The target was an antibiotic biosynthesis monooxygenase from Actinomycetota.

Target sequence: MPDAYASGRWHVLPGREGEFIECWREFLEWTHQYHPAMTDASLLQGIETSTEFVSFSEWTGTDSRDQWKRDPEFARRMSACRGLCERMAGSDYERVVHIV

Starting nanobody (VHH), numbered sequentially: EVQVVESGGGLVQPGGSLRLSCAASGFTSSSVDYNIAWYRQAPGNQHERVAIILFNGYTDYRDSVKGRFTISRDNAKNTGYLQMNSLKSEDTAVYYCATGPVEDWDDSDFYKYWGQGTQVTVSS

Predicted structure:
């Protein structure tokens, strides 16, 4: 079964980047504790445009990723992080190439 | 279909004030978070963002309008406002309200829905 991914693109309001990073860190810490099927996660910040971010999370399966997104605490934490953003978009993926 | 209508433009003298309104209608779900921005365009120039207010109330302003302009919103009415004080001739432009769900990354600029614009003219 291929590993499942969730990813997001985030345009953070200028001057709020530090708040967004902290919000996302707290979200990932909560996810790690309560949704341990998340096997990896990253938040990347743009070098040329520091208000732009990309997030990735890796999941053991699509069912566990979908359960995470249905958790009411997911909605609350996501709303807090979205409240720092001018725009965002999320998408689900599967990993089709892996080099370790 | 989402519609955005600006109002409140007009002719004022330097130092005067205007209040622009942005009424949005036709959103299919009240649970979707929306941001509101004001842009302006003078003849021969590109659109420039003047102010933005996020659905949680956070704001940002173009440096040239800080302290003179205040953006606000009334979520119950799906309406945004731009209070413009201490107006200068350089503020003369067509002002556009733009809005869209925060979770939207299509080919448009930052915002999917735009009004037709309201003229602001600052002249002696």
């Amino acid at each position: 079964m291929p590993d499942a991914y969730a990813s997001g693109r985030w345009h953070v309001l200028p001057g709020r980047e530090g708040e967004f990073i902290e919000c996302w860190r707290e979200f990932l810490e909560w996810t790690h504790q309560y949704h341990p099927a998340m096997t990896d996660a990253s938040l990347l910040q743009g070098i040329e445009t520091s208000t732009e971010f990309v997030s990735f999370s890796e999941w053991t399966g699509t069912d566990s990723r979908d359960q995470w997104k249905r958790d009411p605490e997911f909605a609350r934490r996501m709303s807090a992080c979205r409240g720092l953003c001018e725009r965002m978009a999320g998408s689900d993926y599967e990993r089709v190439v892996h080099i370790v | 279909e989402v519609q955005v209508v600006e109002s409140g433009g007009g002719l004022v003298q330097p130092g005067g004030s205007l209040r622009l309104s942005c009424a949005a209608s036709g959103f299919t779900s009240s649970s979707v978070d929306y941001n509101i921005a004001w842009y302006r365009q003078a003849p021969g120039n590109q659109h420039e963002r003047v102010a933005i207010i996020l659905f949680n109330g956070y704001t940002d302003y173009r440096d040239s309008v800080k302290g003179r302009f205040t953006i606000s919103r009334d979520n119950a009415k799906n309406t945004g406002y731009l209070q413009m004080n201490s107006l200068k001739s350089e503020d003369t432009a067509v002002y556009y309200c733009a809005t869209g769900p925060v979770e939207d990354w299509d080919d448009s600029d930052f915002y999917k829905y735009w009004g037709q614009g309201t003229q602001v003219t600052v002249s002696s």

Nothing was measured: all structures and effects on binding are a model's predictions.

## Design 1

The replacements N35->D, N56->D and D109->E were predicted to diminish binding relative to the starting nanobody, which remained the working design. N35 in CDR1 had hydrogen-bonded to the backbone of target C85 and E86, and N56 in CDR2 to that of G83, while D109 in CDR3 only grazed target R87. The variant could not be placed reliably. Aspartate lacks asparagine's amide donor, so it may suit backbone carbonyls poorly.

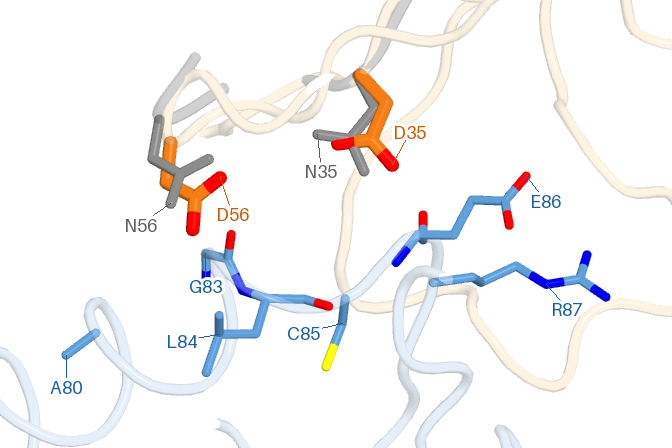
N56->D and N35->D overlaid on the earlier pose near target G83, C85 and E86, with old side chains gray, new ones orange and target residues blue. Dashes in these pictures mark polar contacts in a single prediction; the text follows the consensus of the predictions, so the two can differ.

## Design 2

Together, N56->Y, E103->D and W105->E were predicted to diminish binding sharply. In CDR3, E103 had rested against target M88, and W105 had covered the strand residues R9, H11 and R87 through A89. The new contacts were uncertain, but losing either the broad indole surface or the N56 hydrogen bond could explain the result.

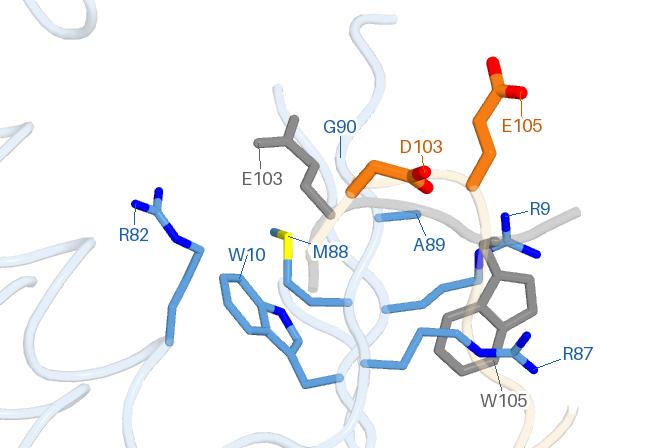
W105->E and E103->D on the earlier pose, beside target R9, M88 and A89.

## Design 3

Combining N35->Y, Y58->W and D104->E greatly diminished predicted binding. Y58 in CDR2 had lain against target R16 and L84, whereas D104 in CDR3 scarcely reached R87 and M88. No dependable pose emerged. Larger rings may have crowded the interface, including the site where binder N35 had bonded to the target backbone.

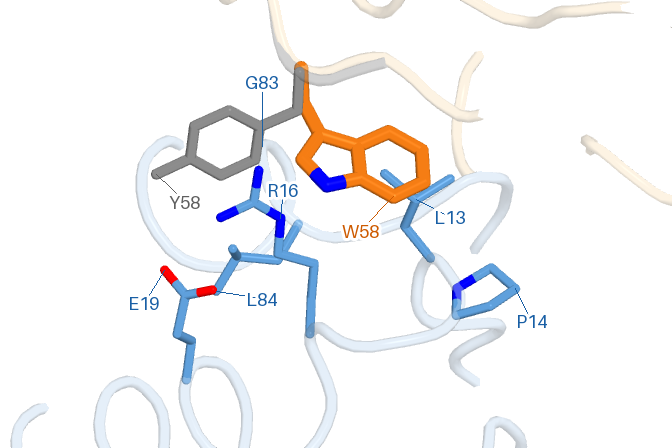
Y58->W on the earlier pose, near target R16 and L84.

## Design 4

With E103->L, D106->I and Y111->G, binding was predicted to diminish substantially. Among these CDR3 residues, Y111 had hydrogen-bonded to target E86, E103 had contacted M88, and D106 had brushed R87. Glycine removed the bonding side chain and may have loosened the loop, although the pose was unresolved and no replacement was tested alone.

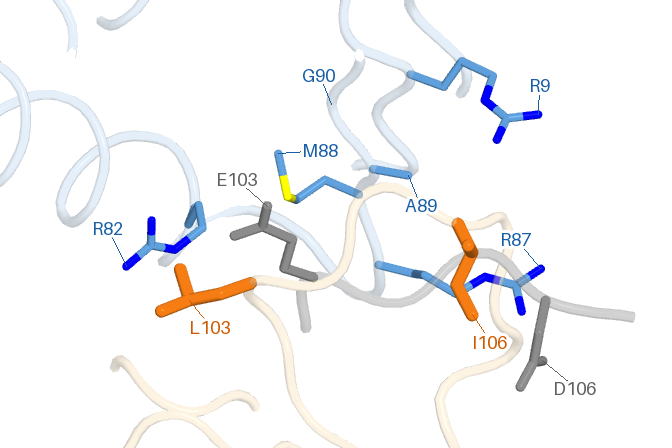
E103->L and D106->I on the earlier pose, with target R87 and M88.

## Design 5

L54->W, V102->L and D109->E were predicted to diminish binding strongly. L54 in CDR2 had nestled against target L13, L84 and C85. V102 in CDR3 had contacted target R82 and R87 while pairing backbone to backbone with M88, and binder D109 was peripheral. Extra bulk at the packed sites was a plausible cause, though there was no reliable structure to confirm it.

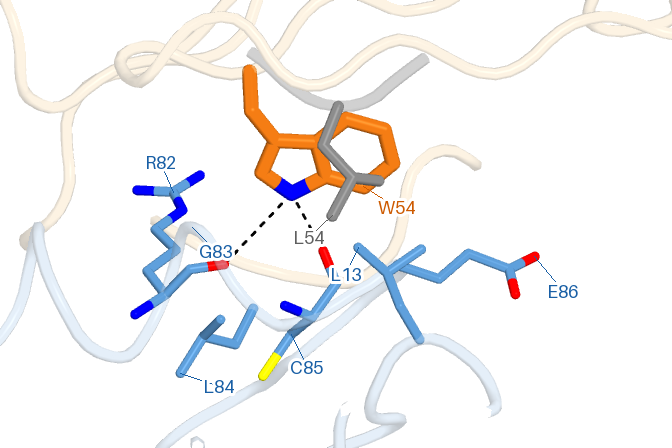
L54->W among target L13, L84 and C85.

## Design 6

On its own, D33->A diminished predicted binding. This CDR1 aspartate had formed a salt bridge with R82 on a target helix. The variant's placement was uncertain, but alanine cannot pair with arginine in that way, which suggested that an acid was useful here.

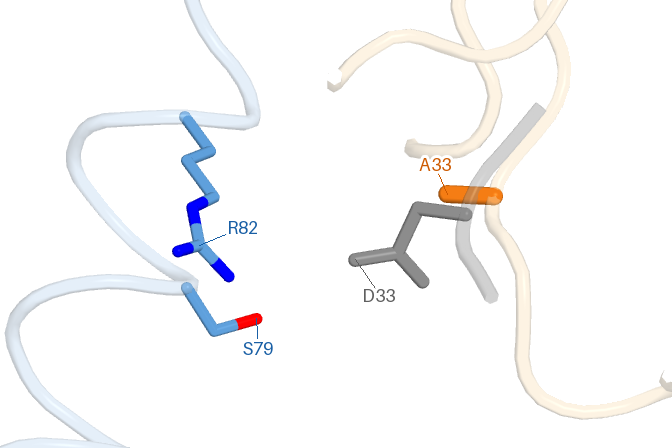
D33->A near target S79 and R82.

## Design 7

The charge reversal D104->K was predicted to diminish binding. Binder D104 had made only glancing contact with target R87 and M88, and the variant had no clear pose, so contacts did not explain the result. Repulsion between lysine and this arginine-rich surface was one possibility.

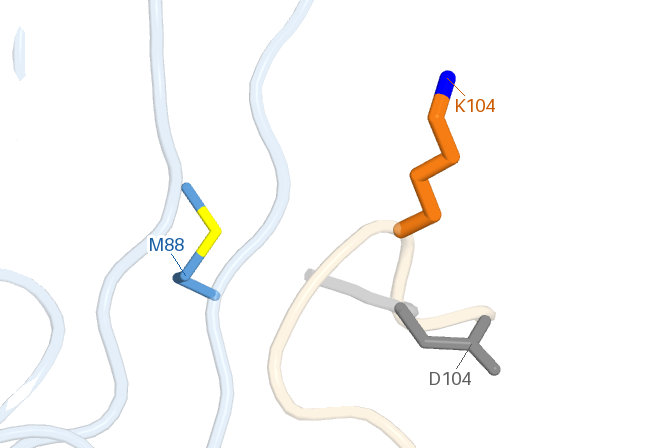
D104->K beside target M88.

## Design 8

Binding was predicted to diminish with Y58->F, T59->A and V102->L. In CDR2, phenylalanine preserved the ring that had met target R16 and L84, and T59 had hardly touched L13. Leucine lengthened the side chain that had fitted against target R82 and R87. Design 5 shared that replacement, but neither design isolated it or gave a trustworthy pose.

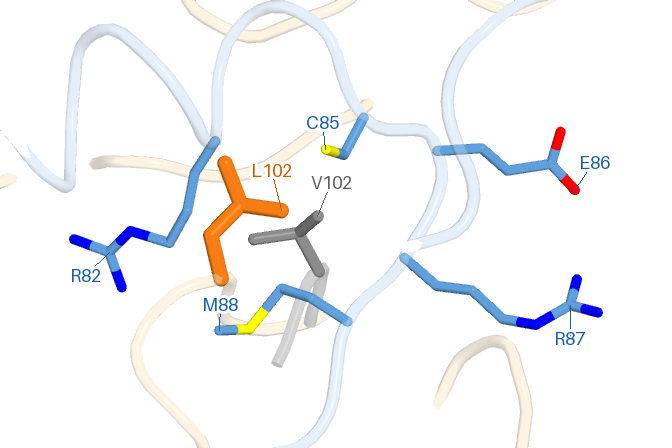
V102->L with target R82, R87 and M88.

## Design 9

V102->E alone was predicted to diminish binding severely, and its new contacts could not be established. Although the valine had sat against target R82 and R87, an acid was no substitute. The site probably favors a compact nonpolar group against the arginines' hydrocarbon stems, supporting the backbone bond to target M88.

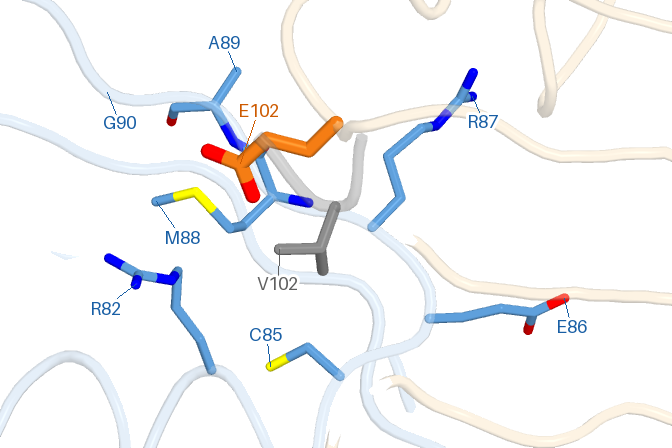
V102->E on the earlier pose, among target R82, R87 and M88.

## Design 10

The single replacement Y58->H was predicted to boost binding. Histidine kept the tyrosine's contacts with target R16 and L84 and added a hydrogen bond to the G83 backbone. Elsewhere, binder Y111 gained a bond to the backbone of target E86. The smaller ring apparently preserved packing while bringing a nitrogen within bonding reach. This variant became the working design.

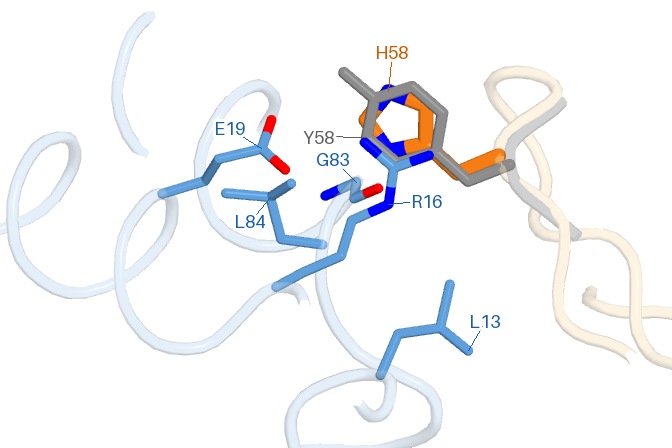
Y58->H beside target R16, G83 and L84.

## Design 11

Adding N56->T, D60->F and S108->E to the working design greatly diminished predicted binding. Binder N56 had bonded to the backbone of target G83, D60 in CDR2 had contacted L13, and the S108 backbone in CDR3 had bonded to R87. Threonine may have been too short to reproduce the asparagine's bond, but without a settled pose the causes could not be separated.

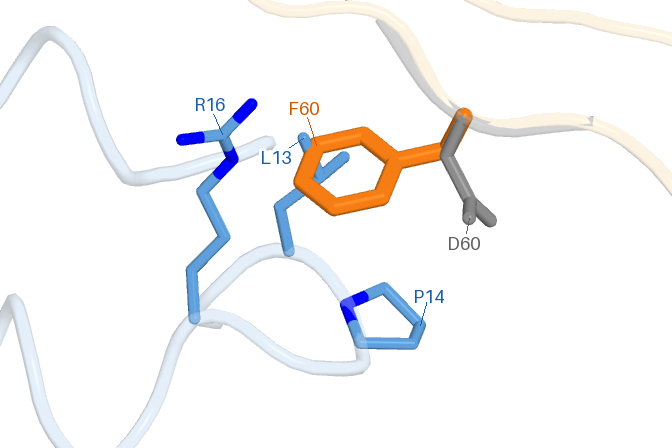
D60->F on the earlier pose, near target L13, P14 and R16.

## Design 12

L54->I, F55->L and E103->I were together predicted to diminish binding steeply. In CDR2, L54 had occupied the target's L13, L84 and C85 patch, and F55 had leaned on helix residues R82 and G83. Binder E103 had met target M88. The new arrangement was uncertain, but all the incoming residues were nonpolar, suggesting that hydrophobicity without a matching shape was insufficient.

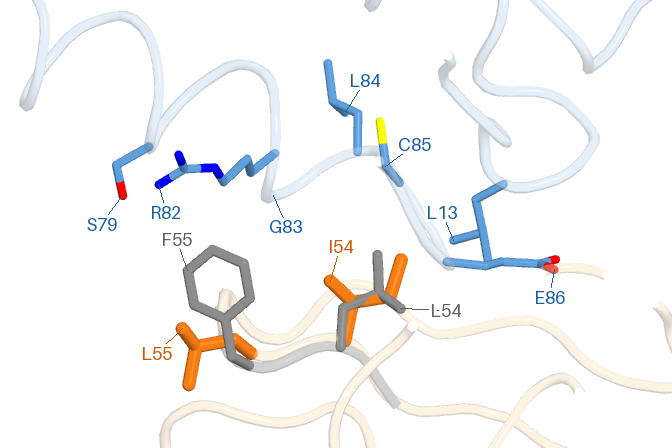
L54->I and F55->L on the earlier pose, with target L13, R82 and L84.

## Design 13

With D60->Y, W105->S and Y111->K, predicted binding diminished sharply. In the working design, D60 touched target L13, W105 lay along A89, G90 and S91, and Y111 bonded to the E86 backbone while resting against R87. No credible pose was obtained. Removing the CDR3 aromatics may have cost packing, and lysine may have been repelled by target R87.

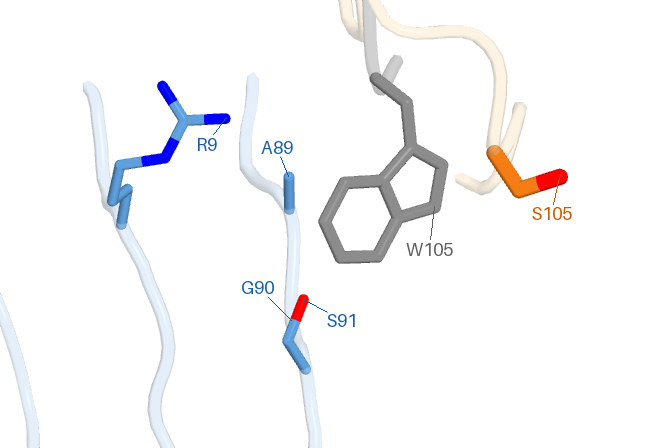
W105->S on the earlier pose, beside target A89, G90 and S91.

## Design 14

By itself, N35->W was predicted to diminish binding greatly. The asparagine had hydrogen-bonded to the backbone of target C85 and E86. The variant could not be positioned with confidence, but a bulky indole probably could not reproduce the small amide's close approach.

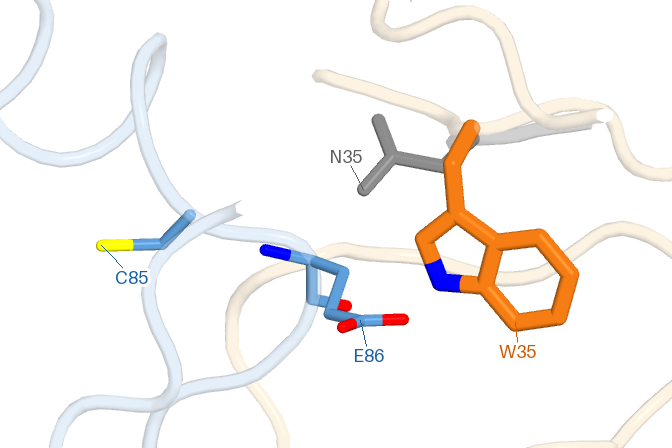
N35->W next to target C85 and E86.

## Design 15

Combining D33->E, D104->V and F110->E was predicted to boost binding strongly. In the working design, D33 no longer held a steady target contact, whereas E33 formed a salt bridge with target R82 and a hydrogen bond with S79, plausibly through its longer reach. V104 retained the backbone pairing with target M88 that D104 had by then adopted. F110 in CDR3 had only skimmed target R87, and E110 made no lasting contact.

Elsewhere, binder V102 gained contact with target C85, while W105 lost contact with A89. The bonds made by E33 offered the most direct explanation, but no replacement was isolated. All three were carried into the new working design.

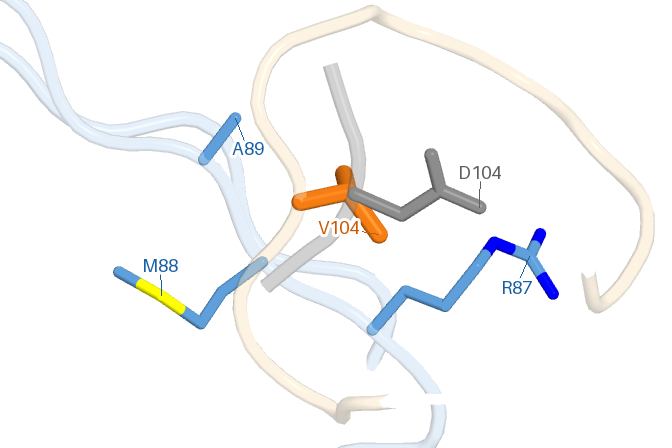
D104->V alongside target R87, M88 and A89.

## Design 16

L54->V, H58->Y and D107->I were predicted to diminish binding substantially. Binder L54 had fitted against target L13, L84 and C85, while H58 contacted L84 and now hydrogen-bonded to R16. D107 in CDR3 had only grazed target R9 and H11. The pose was unresolved, but valine may have underfilled the nonpolar patch, and tyrosine reversed the replacement favored in design 10.

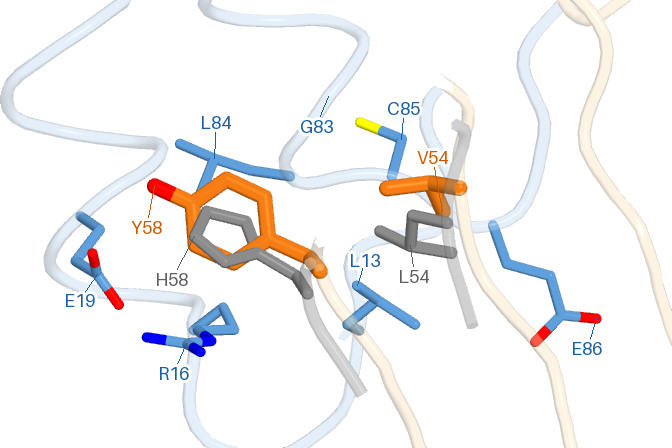
H58->Y and L54->V near target L13, R16 and L84.

## Overall result and target preferences

Design 15 ranked highest, with predicted binding far better than the starting nanobody's. It carried D33->E, Y58->H, D104->V and F110->E.

Final sequence: EVQVVESGGGLVQPGGSLRLSCAASGFTSSSVEYNIAWYRQAPGNQHERVAIILFNGHTDYRDSVKGRFTISRDNAKNTGYLQMNSLKSEDTAVYYCATGPVEVWDDSDEYKYWGQGTQVTVSS

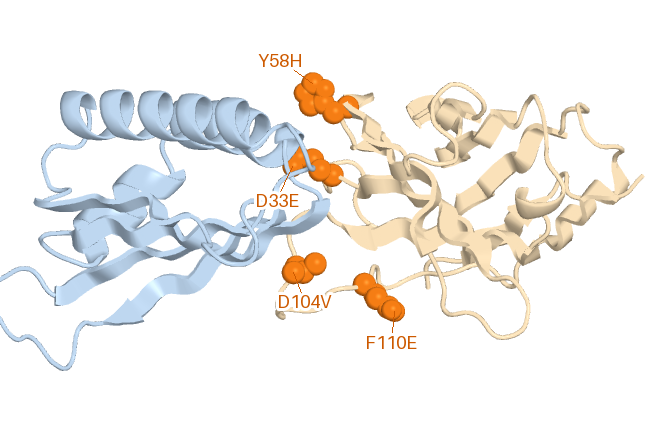
The whole final complex, with the target pale blue, the binder pale orange and side chains that differ from the start as orange spheres.

The predictions favored a binder that followed the target from its S79–L84 helical segment into the E86–M88 strand. Charge pairing was local, with binder E33 meeting target R82, framework R49 meeting E86, and D109 meeting R87. Small amides at binder positions 35 and 56 and tyrosine at 111 bonded to the target backbone, while the main chain of V102 and V104 paired with target M88.

For packing, the preferred binder had leucine at 54 against target L13, L84 and C85, phenylalanine at 55 against the helix, histidine at 58 beside R16, and a compact valine at 102. Single replacements argued against alanine at 33, tryptophan at 35, glutamate at 102 and lysine at 104. Less directly, combined replacements argued against reshaping binder L54 or removing the N56 amide and the aromatic rings at 55, 105 and 111.